# Fitting an antibody to the helices and loop of a PRD domain-containing protein

The antibody covered a patch of its target, a PRD domain-containing protein, where several helices met a short loop. The helices presented a mixture of charged, polar and nonpolar side chains, while the loop offered backbone groups for hydrogen bonding.

Target sequence: MNNGAVINDVGEQAAQTERLADKMLQQVFALLSRHDIVPNDVQEQMLTSHVRAMAHRSISGEPLPEVDASLFEEISEDSMMLAREVVAQFGNLPDEEAWLLSVHFEVAKDNL

Starting antibody Fv: VH: QITLKESGPTLVKPTQTLTLTCTFSGFSGSFRNIAVSWIRQPPGKALEWLASIYTEEPNDYNPSLKSRLTVTKDTSKNQVVLTMTNMDPVDTATYYCARILNLQLRYWGQGTLVTVSS VL: DIQMTQSPSSLSTSVGDRVTITCRASQDVNDDVAWYQQKPGKAPKLLIYDADILESGVASRFSGSGSGTDFTFTISSLQPEDVATYFCQQNNEIPYTFGQGTKLEIK

A model of the two together, with the target as the first chain:
Amino acid sequence: MNNGAVINDVGEQAAQTERLADKMLQQVFALLSRHDIVPNDVQEQMLTSHVRAMAHRSISGEPLPEVDASLFEEISEDSMMLAREVVAQFGNLPDEEAWLLSVHFEVAKDNL
Amino acid sequence: QITLKESGPTLVKPTQTLTLTCTFSGFSGSFRNIAVSWIRQPPGKALEWLASIYTEEPNDYNPSLKSRLTVTKDTSKNQVVLTMTNMDPVDTATYYCARILNLQLRYWGQGTLVTVSS
Amino acid sequence: DIQMTQSPSSLSTSVGDRVTITCRASQDVNDDVAWYQQKPGKAPKLLIYDADILESGVASRFSGSGSGTDFTFTISSLQPEDVATYFCQQNNEIPYTFGQGTKLEIK
């Protein structure tokens, strides 16, 4: 069941995905800035690509591939909390999306 | 399909604390990531956004009302709870909870009218 | 706070007519405007978001346009079931604010 991401046209889904991704990226970068997290150019490109994939799954209902929780045991509580805030903004993504997103915040958080 | 329902008292005396509960049903996935706004509408007037809660802690409150509002989430009961202190007759309104999905208020409860009167 | 000013405050017109409602933001809100329909005794229903995107399941006679501070909502051919109050809302910055509403009636 798709939690509210019902689209009648594949081209329409692509356009809606792009618009959602742009809005979510604005939210993500504002959030990171408030917490003094500044991704470098490569990290920003990877984060952007990841958020676009999240938006695609949110719109299309495509399931997230299985994720091994043990891979995220070393993620700091701070990075995980920020990731959960972003996932909640989508409103229809599973908790595992936060695990994947948190890596992007974790690697960027100590940049100067 | 997702259903939201507001519950709580319909009559509150001035200075009392209002507690409203929004109960969700018919959804799949984790309630922790269900984002909710509270909105009120005085009779015949514009809607007023009160607060939004995204995860376990509230993220946003209307600054003009922030000192009077608390929103919490009970994931075990699939509920979001609004608490508003020091009620006044001007707070008489229909109170709605609404689900935020992809940044928009896409699902609304039917609302509950709260009258503040002695 | 960003004020959303709607015009007109009420409108009475005939089935089949084109309806236009405007909304002006007191400052630039980009395209972060939504339009809602509210029938008496009911909760608001989202019709348009991001200024011009039609919500899934909403009739194609509804449309929106605008950016920055000036926004327009249109019903291309009014139907009897469209009798309602219509609101714009900005979600560019908190507090998120609504217009005062436009009451639409049929003559």
């Amino acid at each position: 069941m798709n939690n509210g991401a019902v689209i009648n046209d594949v081209g329409e889904q692509a356009a809606q995905t792009e618009r959602l991704a742009d809005k979510m990226l604005q939210q993500v970068f504002a959030l990171l800035s408030r917490h003094d997290i500044v991704p470098n150019d490569v990290q920003e490109q990877m984060l952007t690509s990841h958020v676009r994939a999240m938006a695609h799954r949110s719109i299309s209902g495509e399931p997230l591939p299985e994720v091994d929780a043990s891979l995220f045991e070393e993620i700091s509580e701070d990075s995980m909390m920020l990731a959960r805030e972003v996932v909640a903004q989508f409103g229809n993504l599973p908790d595992e999306e936060a695990w994947l997103l948190s890596v992007h915040f974790e690697v960027a958080k100590d940049n100067l | 399909q997702i259903t939201l329902k507001e519950s709580g008292p319909t009559l509150v005396k001035p200075t009392q604390t209002l507690t409203l509960t929004c109960t969700f049903s018919g959804f799949s996935g984790s309630f922790r990531n269900i984002a909710v706004s509270w909105i009120r509408q005085p009779p015949g007037k514009a809607l007023e956004w009160l607060a939004s809660i995204y995860t376990e802690e509230p993220n946003d409150y209307n600054p003009s009302l922030k000192s009077r509002l608390t929103v919490t989430k009970d994931t075990s009961k699939n509920q979001v709870v609004l608490t508003m202190t020091n009620m006044d007759p001007v707070d008489t309104a229909t109170y709605y909870c609404a689900r935020i999905l992809n940044l928009q208020l896409r699902y609304w409860g039917q609302g509950t009218l709260v009258t503040v009167s002695s | 706070d960003i004020q959303m000013t709607q015009s007109p405050s009420s409108l009475s017109t005939s089935v089949g007519d084109r309806v236009t409602i405007t909304c002006r933001a007191s400052q630039d809100v980009n395209d972060d405007v939504a339009w809602y329909q509210q029938k008496p005794g009911k909760a608001p229903k989202l019709l348009i978001y991001d200024a011009d995107i039609l919500e899934s399941g909403v009739a194609s006679r509804f449309s929106g346009s605008g950016s920055g501070t000036d926004f327009t909502f249109t019903i291309s051919s009014l139907q009897p079931e469209d009798v309602a109050t219509y609101f714009c809302q900005q979600n560019n910055e908190i507090p998120y604010t609504f217009g005062q509403g436009t009451k639409l009636e049929i003559k």

All structures and judgments of binding here came from computation, not experiment. H: and L: mark the antibody's heavy and light chains, unprefixed residues belong to the target, and numbering runs sequentially along each chain.

At the start, the heavy chain lay against the target's loop and adjoining helices, and light-chain aspartates formed salt bridges with Arg19 and Lys23. Each design was compared with its parent sequence, the best one up to that point.

## H:L101S

The replacement H:L101S scored far below the parent sequence. In CDR-H3, H:Leu101 had rested against Gly91 and Asn92 of the target's loop; with serine, the antibody could not be placed reliably. The small polar side chain probably removed a supporting surface. Leucine was retained.

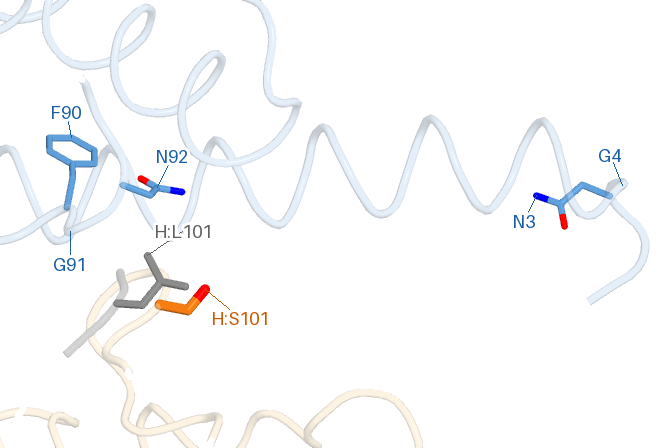
H:L101S is shown near Phe90, Gly91 and Asn92, with the old side chain gray, the new one orange and target residues blue. Throughout, dashed lines are the polar contacts of just the one model drawn; the discussion ignores those that don't recur across predictions.

## H:Y107F

With H:Y107F, predicted affinity was essentially unchanged. Neither ring at this CDR-H3 position made a lasting contact with the target, so the lost hydroxyl apparently contributed little. The parent sequence stood.

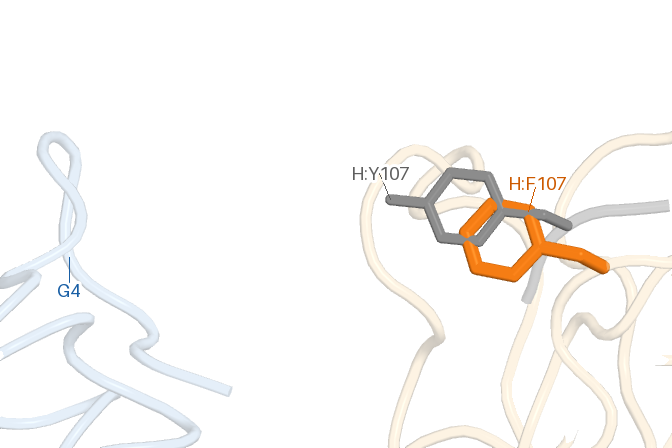
H:Y107F is shown with target Gly4.

## H:N33D and L:D32L

Predicted affinity rose when H:N33D and L:D32L were combined. In CDR-H1, H:Asn33 had touched Val87 and hydrogen-bonded to Asp95, whereas the aspartate lay along Asn92, Leu93 and Pro94. In CDR-L1, L:Asp32 gave up its salt bridge to Lys23, which the leucine only grazed.

The antibody also shifted. H:Ala35 gained a backbone hydrogen bond with Gly91, and H:Thr55 bonded to the Leu93 backbone. H:Tyr54 left Gln89, and H:Arg32 moved away from Arg84, possibly easing repulsion between like charges. Neither replacement could be credited alone, and both entered the parent sequence.

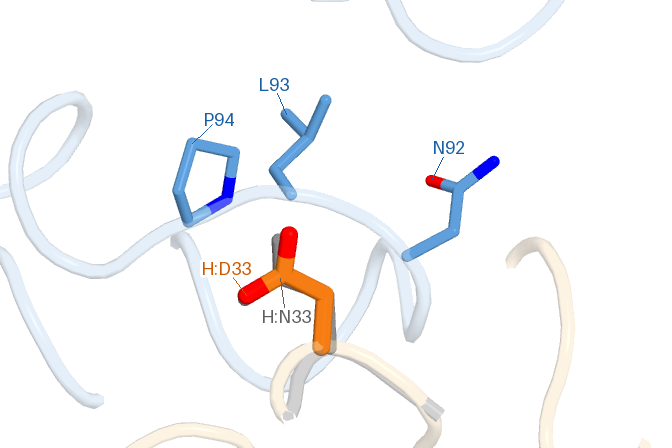
H:N33D is shown beside Asn92, Leu93 and Pro94, with the old binder superimposed on the new pose.

## H:P58V

The H:P58V design scored below its parent and was set aside. H:Pro58 in CDR-H2 had leaned on Met81, but valine merely brushed Arg84. Nearby H:Thr55 lost its contacts with Leu93, Pro94 and Asp95, suggesting that the rigid proline helped to position this CDR.

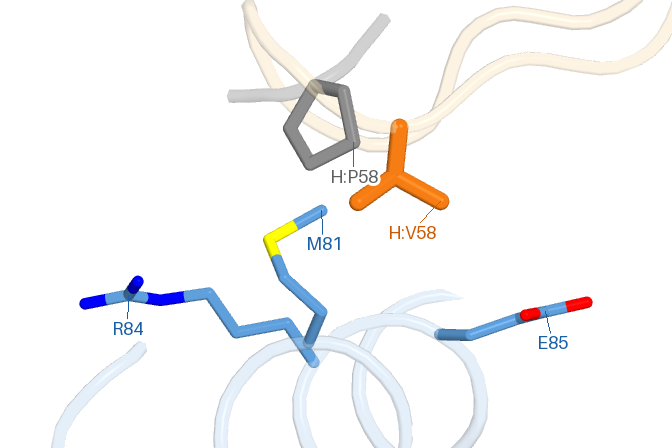
H:P58V is shown with Met81, Arg84 and Glu85.

## H:D33I

Predicted affinity fell with H:D33I. Isoleucine met Asn92, Leu93 and Pro94 just as aspartate had, so the contacts did not explain the decline. A polar side chain may have been better suited to this loop than a branched hydrocarbon. Aspartate stayed.

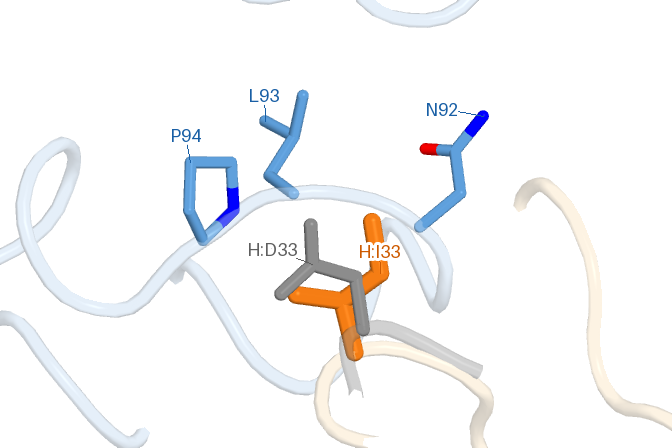
H:D33I is shown against Asn92, Leu93 and Pro94.

## H:A35K

The replacement H:A35K scored far above the parent sequence and was carried forward. The CDR-H1 alanine had touched Gly91 and shared a backbone hydrogen bond with it. Lysine instead lay against Ala88 and hydrogen-bonded to Gln89, a pairing that plausibly suited its long hydrocarbon stem and terminal amino group.

CDR-H2 adjusted as well. H:Tyr54 gained contact with Val87 and hydrogen bonds to the Leu93 and Pro94 backbone, while H:Thr55 released those loop residues. Part of the benefit may therefore have been indirect.

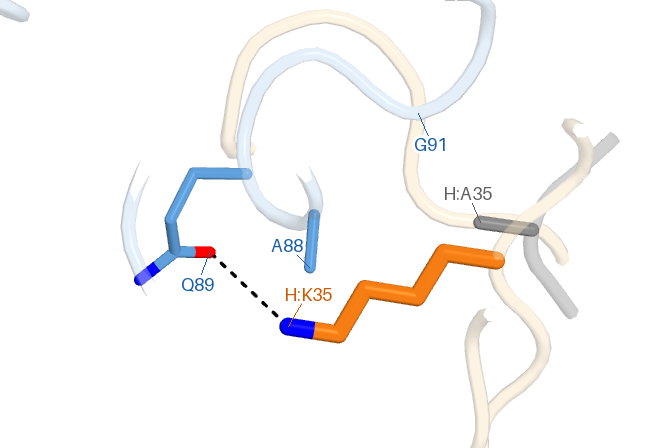
H:A35K is shown with Ala88, Gln89 and Gly91.

## H:D33N and H:P58V

Together, H:D33N and H:P58V scored about level with the parent sequence. Asparagine kept the aspartate's loop contacts and added a backbone hydrogen bond with Asn92, while valine touched Arg84 as proline now did. The bond from H:Lys35 to Gln89 was among the contacts lost. Gains and losses may have cancelled, or valine may have cost less in this parent than before. Neither replacement was kept.

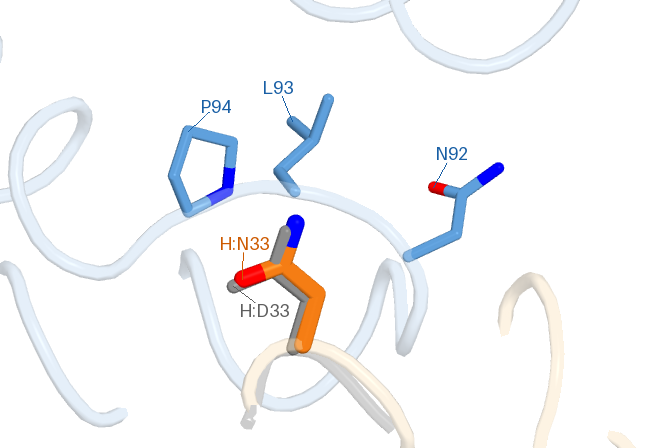
H:D33N is shown alongside Asn92, Leu93 and Pro94.

## H:L103W

Predicted affinity fell sharply with H:L103W. In CDR-H3, leucine had contacted Met24 and Gln89, pairing with the latter backbone to backbone. Tryptophan reached further, to Leu20, Lys23 and Gln27, and still hydrogen-bonded to Gln89, but the backbone pairing disappeared, as did the bond from H:Lys35. The bulky ring seemingly gained its contacts by disturbing more useful ones, and leucine remained.

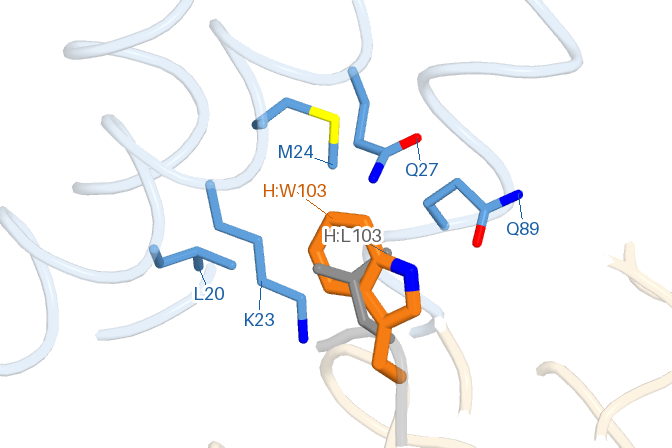
H:L103W is shown among Leu20, Lys23, Met24, Gln27 and Gln89.

## L:I53L

The replacement L:I53L made little difference to predicted affinity and was not adopted. Both isomers rested against Arg19 from CDR-L2, suggesting that this contact tolerated either pattern of branching.

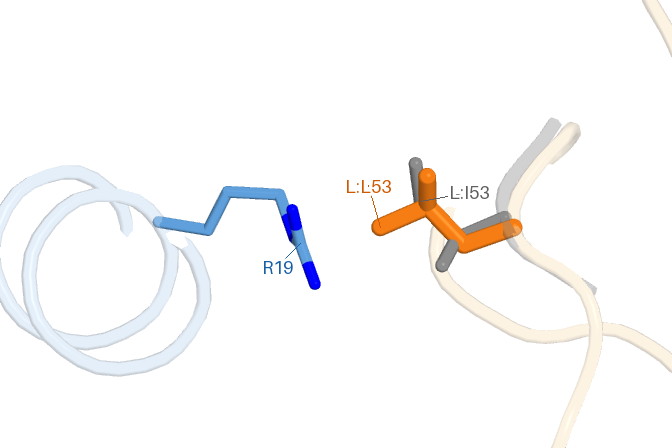
L:I53L is shown next to Arg19.

## L:D31W

The L:D31W design scored far below its parent. The CDR-L1 aspartate had formed a salt bridge with Lys23, whereas tryptophan lay against Gln26. L:Asp50 took up a salt bridge with Lys23, but H:Lys35 lost its bond to Gln89. The substitute charge pair apparently could not make up for the disturbance, and L:Asp31 was preserved.

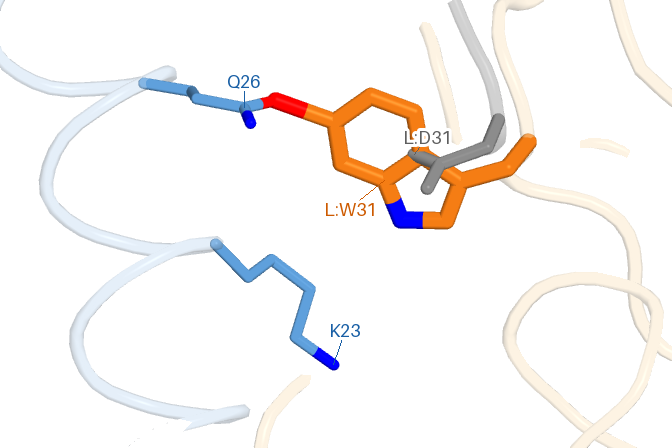
L:D31W is shown with Lys23 and Gln26.

## H:T55N

Predicted affinity held roughly steady with H:T55N. Threonine in CDR-H2 had sat against Asp95, which asparagine scarcely reached, so that contact seemed to matter little. The parent sequence was left as it was.

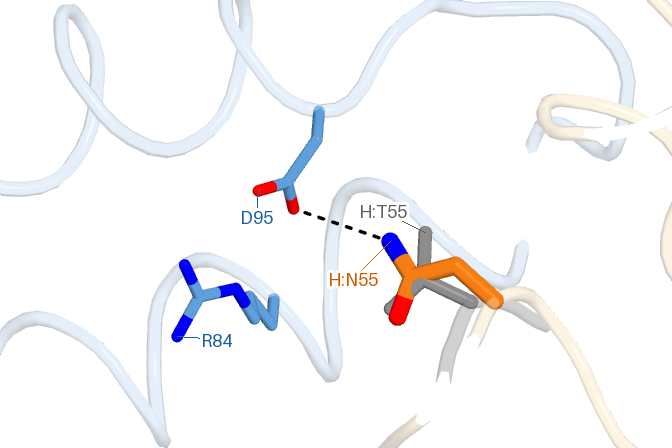
H:T55N is shown near Arg84 and Asp95.

## L:N92Q

The L:N92Q design scored about even with its parent and was dropped. L:Asn92 in CDR-L3 had only skimmed Gln27, and the longer glutamine found no consistent partner, as might be expected at the rim of an interface.

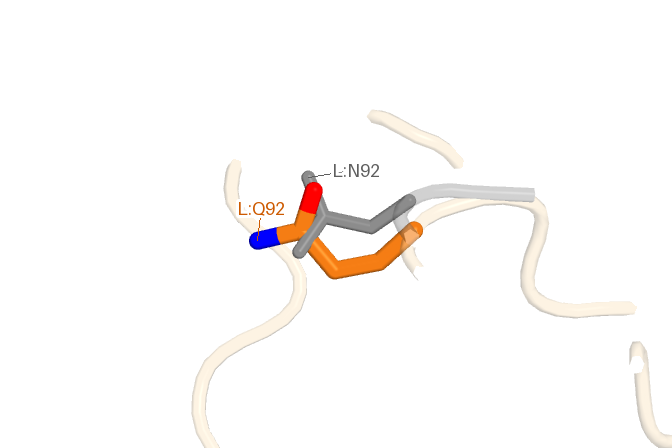
L:N92Q is shown with no target residue close enough to draw.

## H:Y54M

With H:Y54M, predicted affinity fell steeply. The CDR-H2 tyrosine had covered Val87 and Ala88 while hydrogen-bonding to the backbone of Leu93, Pro94 and Asp95. Methionine yielded no dependable model of the complex, perhaps because it offered neither the rigid ring nor the hydroxyl. Tyrosine was retained.

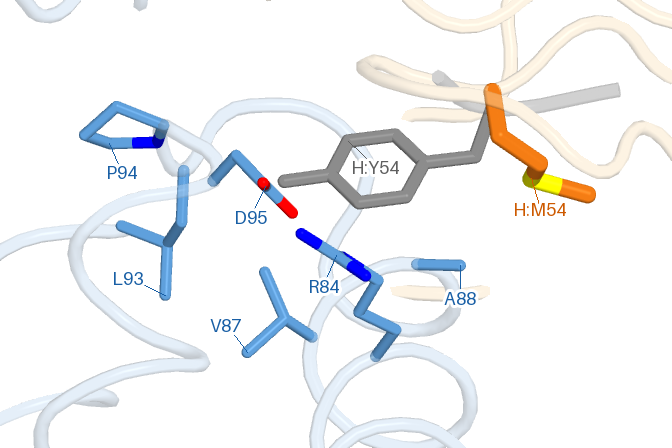
H:Y54M is shown with Val87, Ala88, Leu93, Pro94 and Asp95.

## H:L103H

The replacement H:L103H scored far below the parent sequence and was discarded. Leucine had fitted against Met24 and Gln89, but histidine left the antibody's position uncertain. A flat, polar ring was probably a poor substitute for an aliphatic side chain beside the methionine.

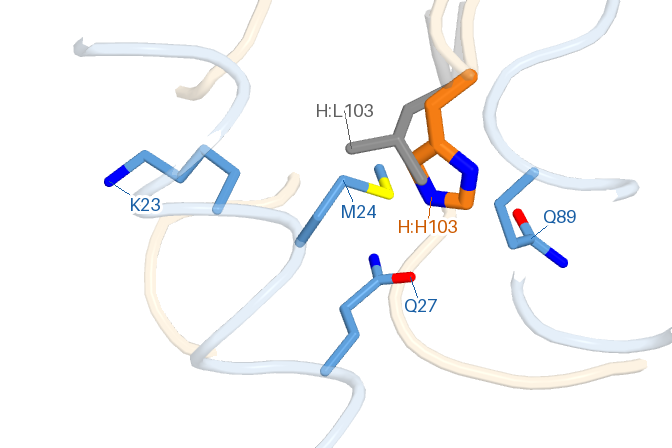
H:L103H is shown among Lys23, Met24, Gln27 and Gln89.

## H:N102H

Predicted affinity rose with H:N102H. The CDR-H3 asparagine had touched Leu20 and hydrogen-bonded to Ser58 and Phe90. Histidine kept the Leu20 contact, the Ser58 bond and the backbone pairing with Phe90, though it gave up the side-chain bond to Phe90. It also settled against Ser58 and Ile59, and H:Pro58 regained Met81. The ring appeared to fill more space while remaining able to hydrogen-bond. This design became the parent sequence.

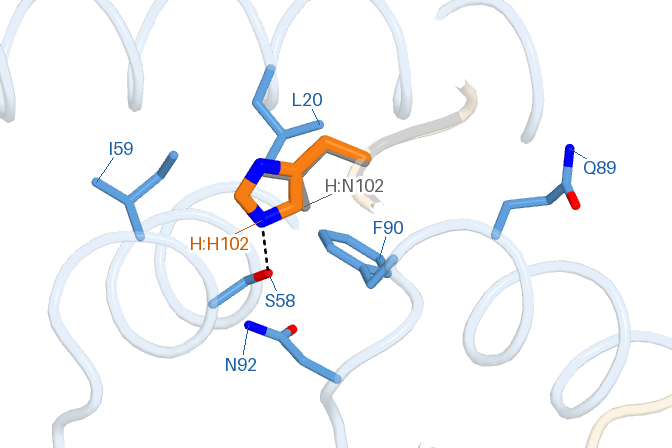
H:N102H is shown with Leu20, Ser58, Ile59 and Phe90.

## L:Y96A

The replacement L:Y96A left predicted affinity much the same. The CDR-L3 tyrosine had made only glancing contact with Gln89, and alanine made none that persisted, so the large ring apparently did little at the interface. The parent sequence stood.

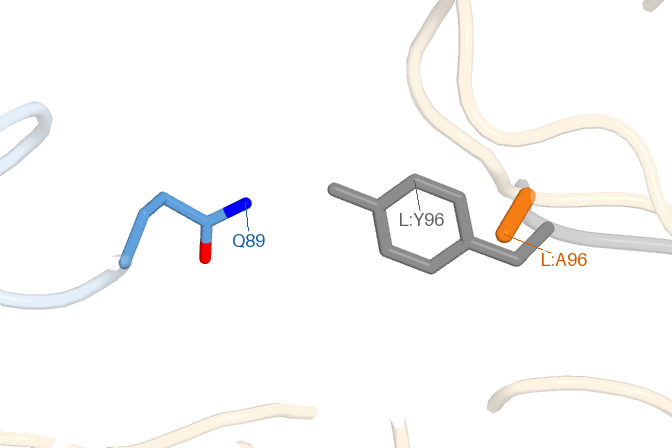
L:Y96A is shown near Gln89.

## H:Y54L

The H:Y54L design scored below its parent and was not kept. Leucine still touched Ala88 but lost Val87 and the hydrogen bonds to the Leu93 and Asp95 backbone. H:Lys35 also released Gln89, and H:Asp60 approached the similarly charged Glu85. As with methionine, nonpolar bulk alone seemed insufficient here.

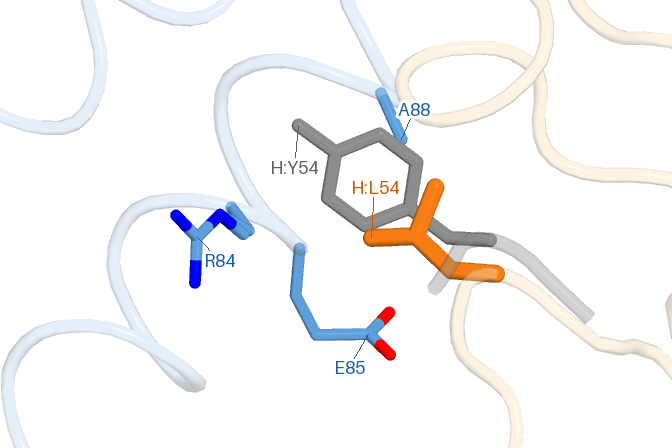
H:Y54L is shown with Arg84, Glu85 and Ala88, with the old binder superimposed on the new pose.

## H:I34L and H:L103D

Predicted affinity fell greatly when H:I34L accompanied H:L103D. In CDR-H1, either residue at H:34 only grazed Gly91. H:Asp103 stayed paired with Gln89 but lost the contacts that leucine now made with Lys23, Met24 and Gln27, while H:Lys35 moved from Gln89 toward Gly91. A short, charged side chain at H:103 was the likelier cause, although the replacements were not tested separately. Both were discarded.

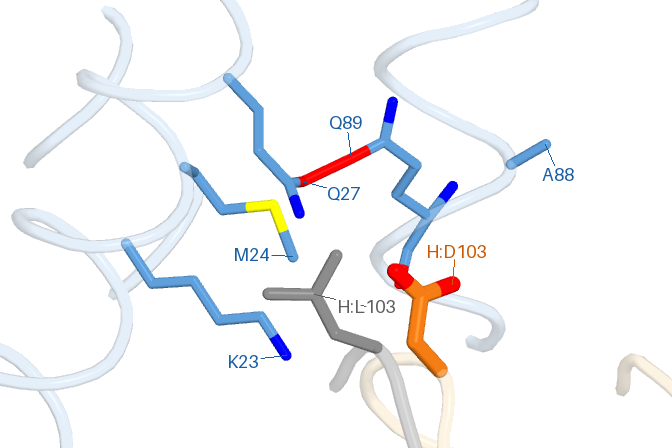
H:L103D is shown with Lys23, Met24, Gln27, Ala88 and Gln89.

## The resulting antibody

The best design carried H:N33D, H:A35K, H:N102H and L:D32L. It scored far above the starting antibody, and its interface was modelled with confidence.

Final sequence: VH: QITLKESGPTLVKPTQTLTLTCTFSGFSGSFRDIKVSWIRQPPGKALEWLASIYTEEPNDYNPSLKSRLTVTKDTSKNQVVLTMTNMDPVDTATYYCARILHLQLRYWGQGTLVTVSS VL: DIQMTQSPSSLSTSVGDRVTITCRASQDVNDLVAWYQQKPGKAPKLLIYDADILESGVASRFSGSGSGTDFTFTISSLQPEDVATYFCQQNNEIPYTFGQGTKLEIK

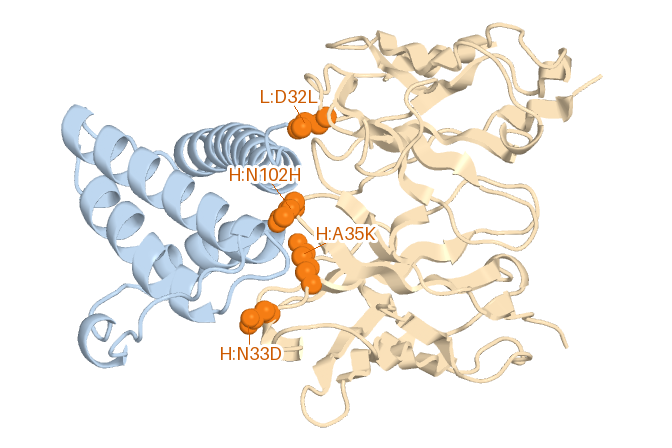
The whole final complex is shown with the target pale blue, the binder pale orange and side chains that differ from the start as orange spheres.

## What the target wanted from a binder

The predictions favored a heavy chain that engaged both side chains and backbone from Val87 to Asp95. Lysine at H:35 reached Ala88 and Gln89, and tyrosine at H:54 combined nonpolar contact with hydrogen bonds to the backbone. Along the loop, leucine was preferred to serine at H:101, and aspartate to isoleucine at H:33.

Against the neighboring helices, the predictions favored histidine at H:102, beside Leu20, Ser58 and Ile59, and the medium-sized, aliphatic leucine at H:103, beside Met24. On the light chain they favored an acidic residue at L:31 facing Lys23, whereas the salt bridge from L:32 was dispensable, at least alongside H:N33D. The replacements tried at H:55, H:107, L:53, L:92 and L:96 changed little.

By the same predictions, the changes to avoid were bulky, polar or charged side chains at H:103, purely nonpolar substitutes for H:Tyr54, a small polar residue at H:101 and a large aromatic one at L:31. Valine offered no advantage over H:Pro58. Touching more of the target was not enough in itself; the favored side chains fitted their sites while leaving the antibody hydrogen-bonded to the target's backbone.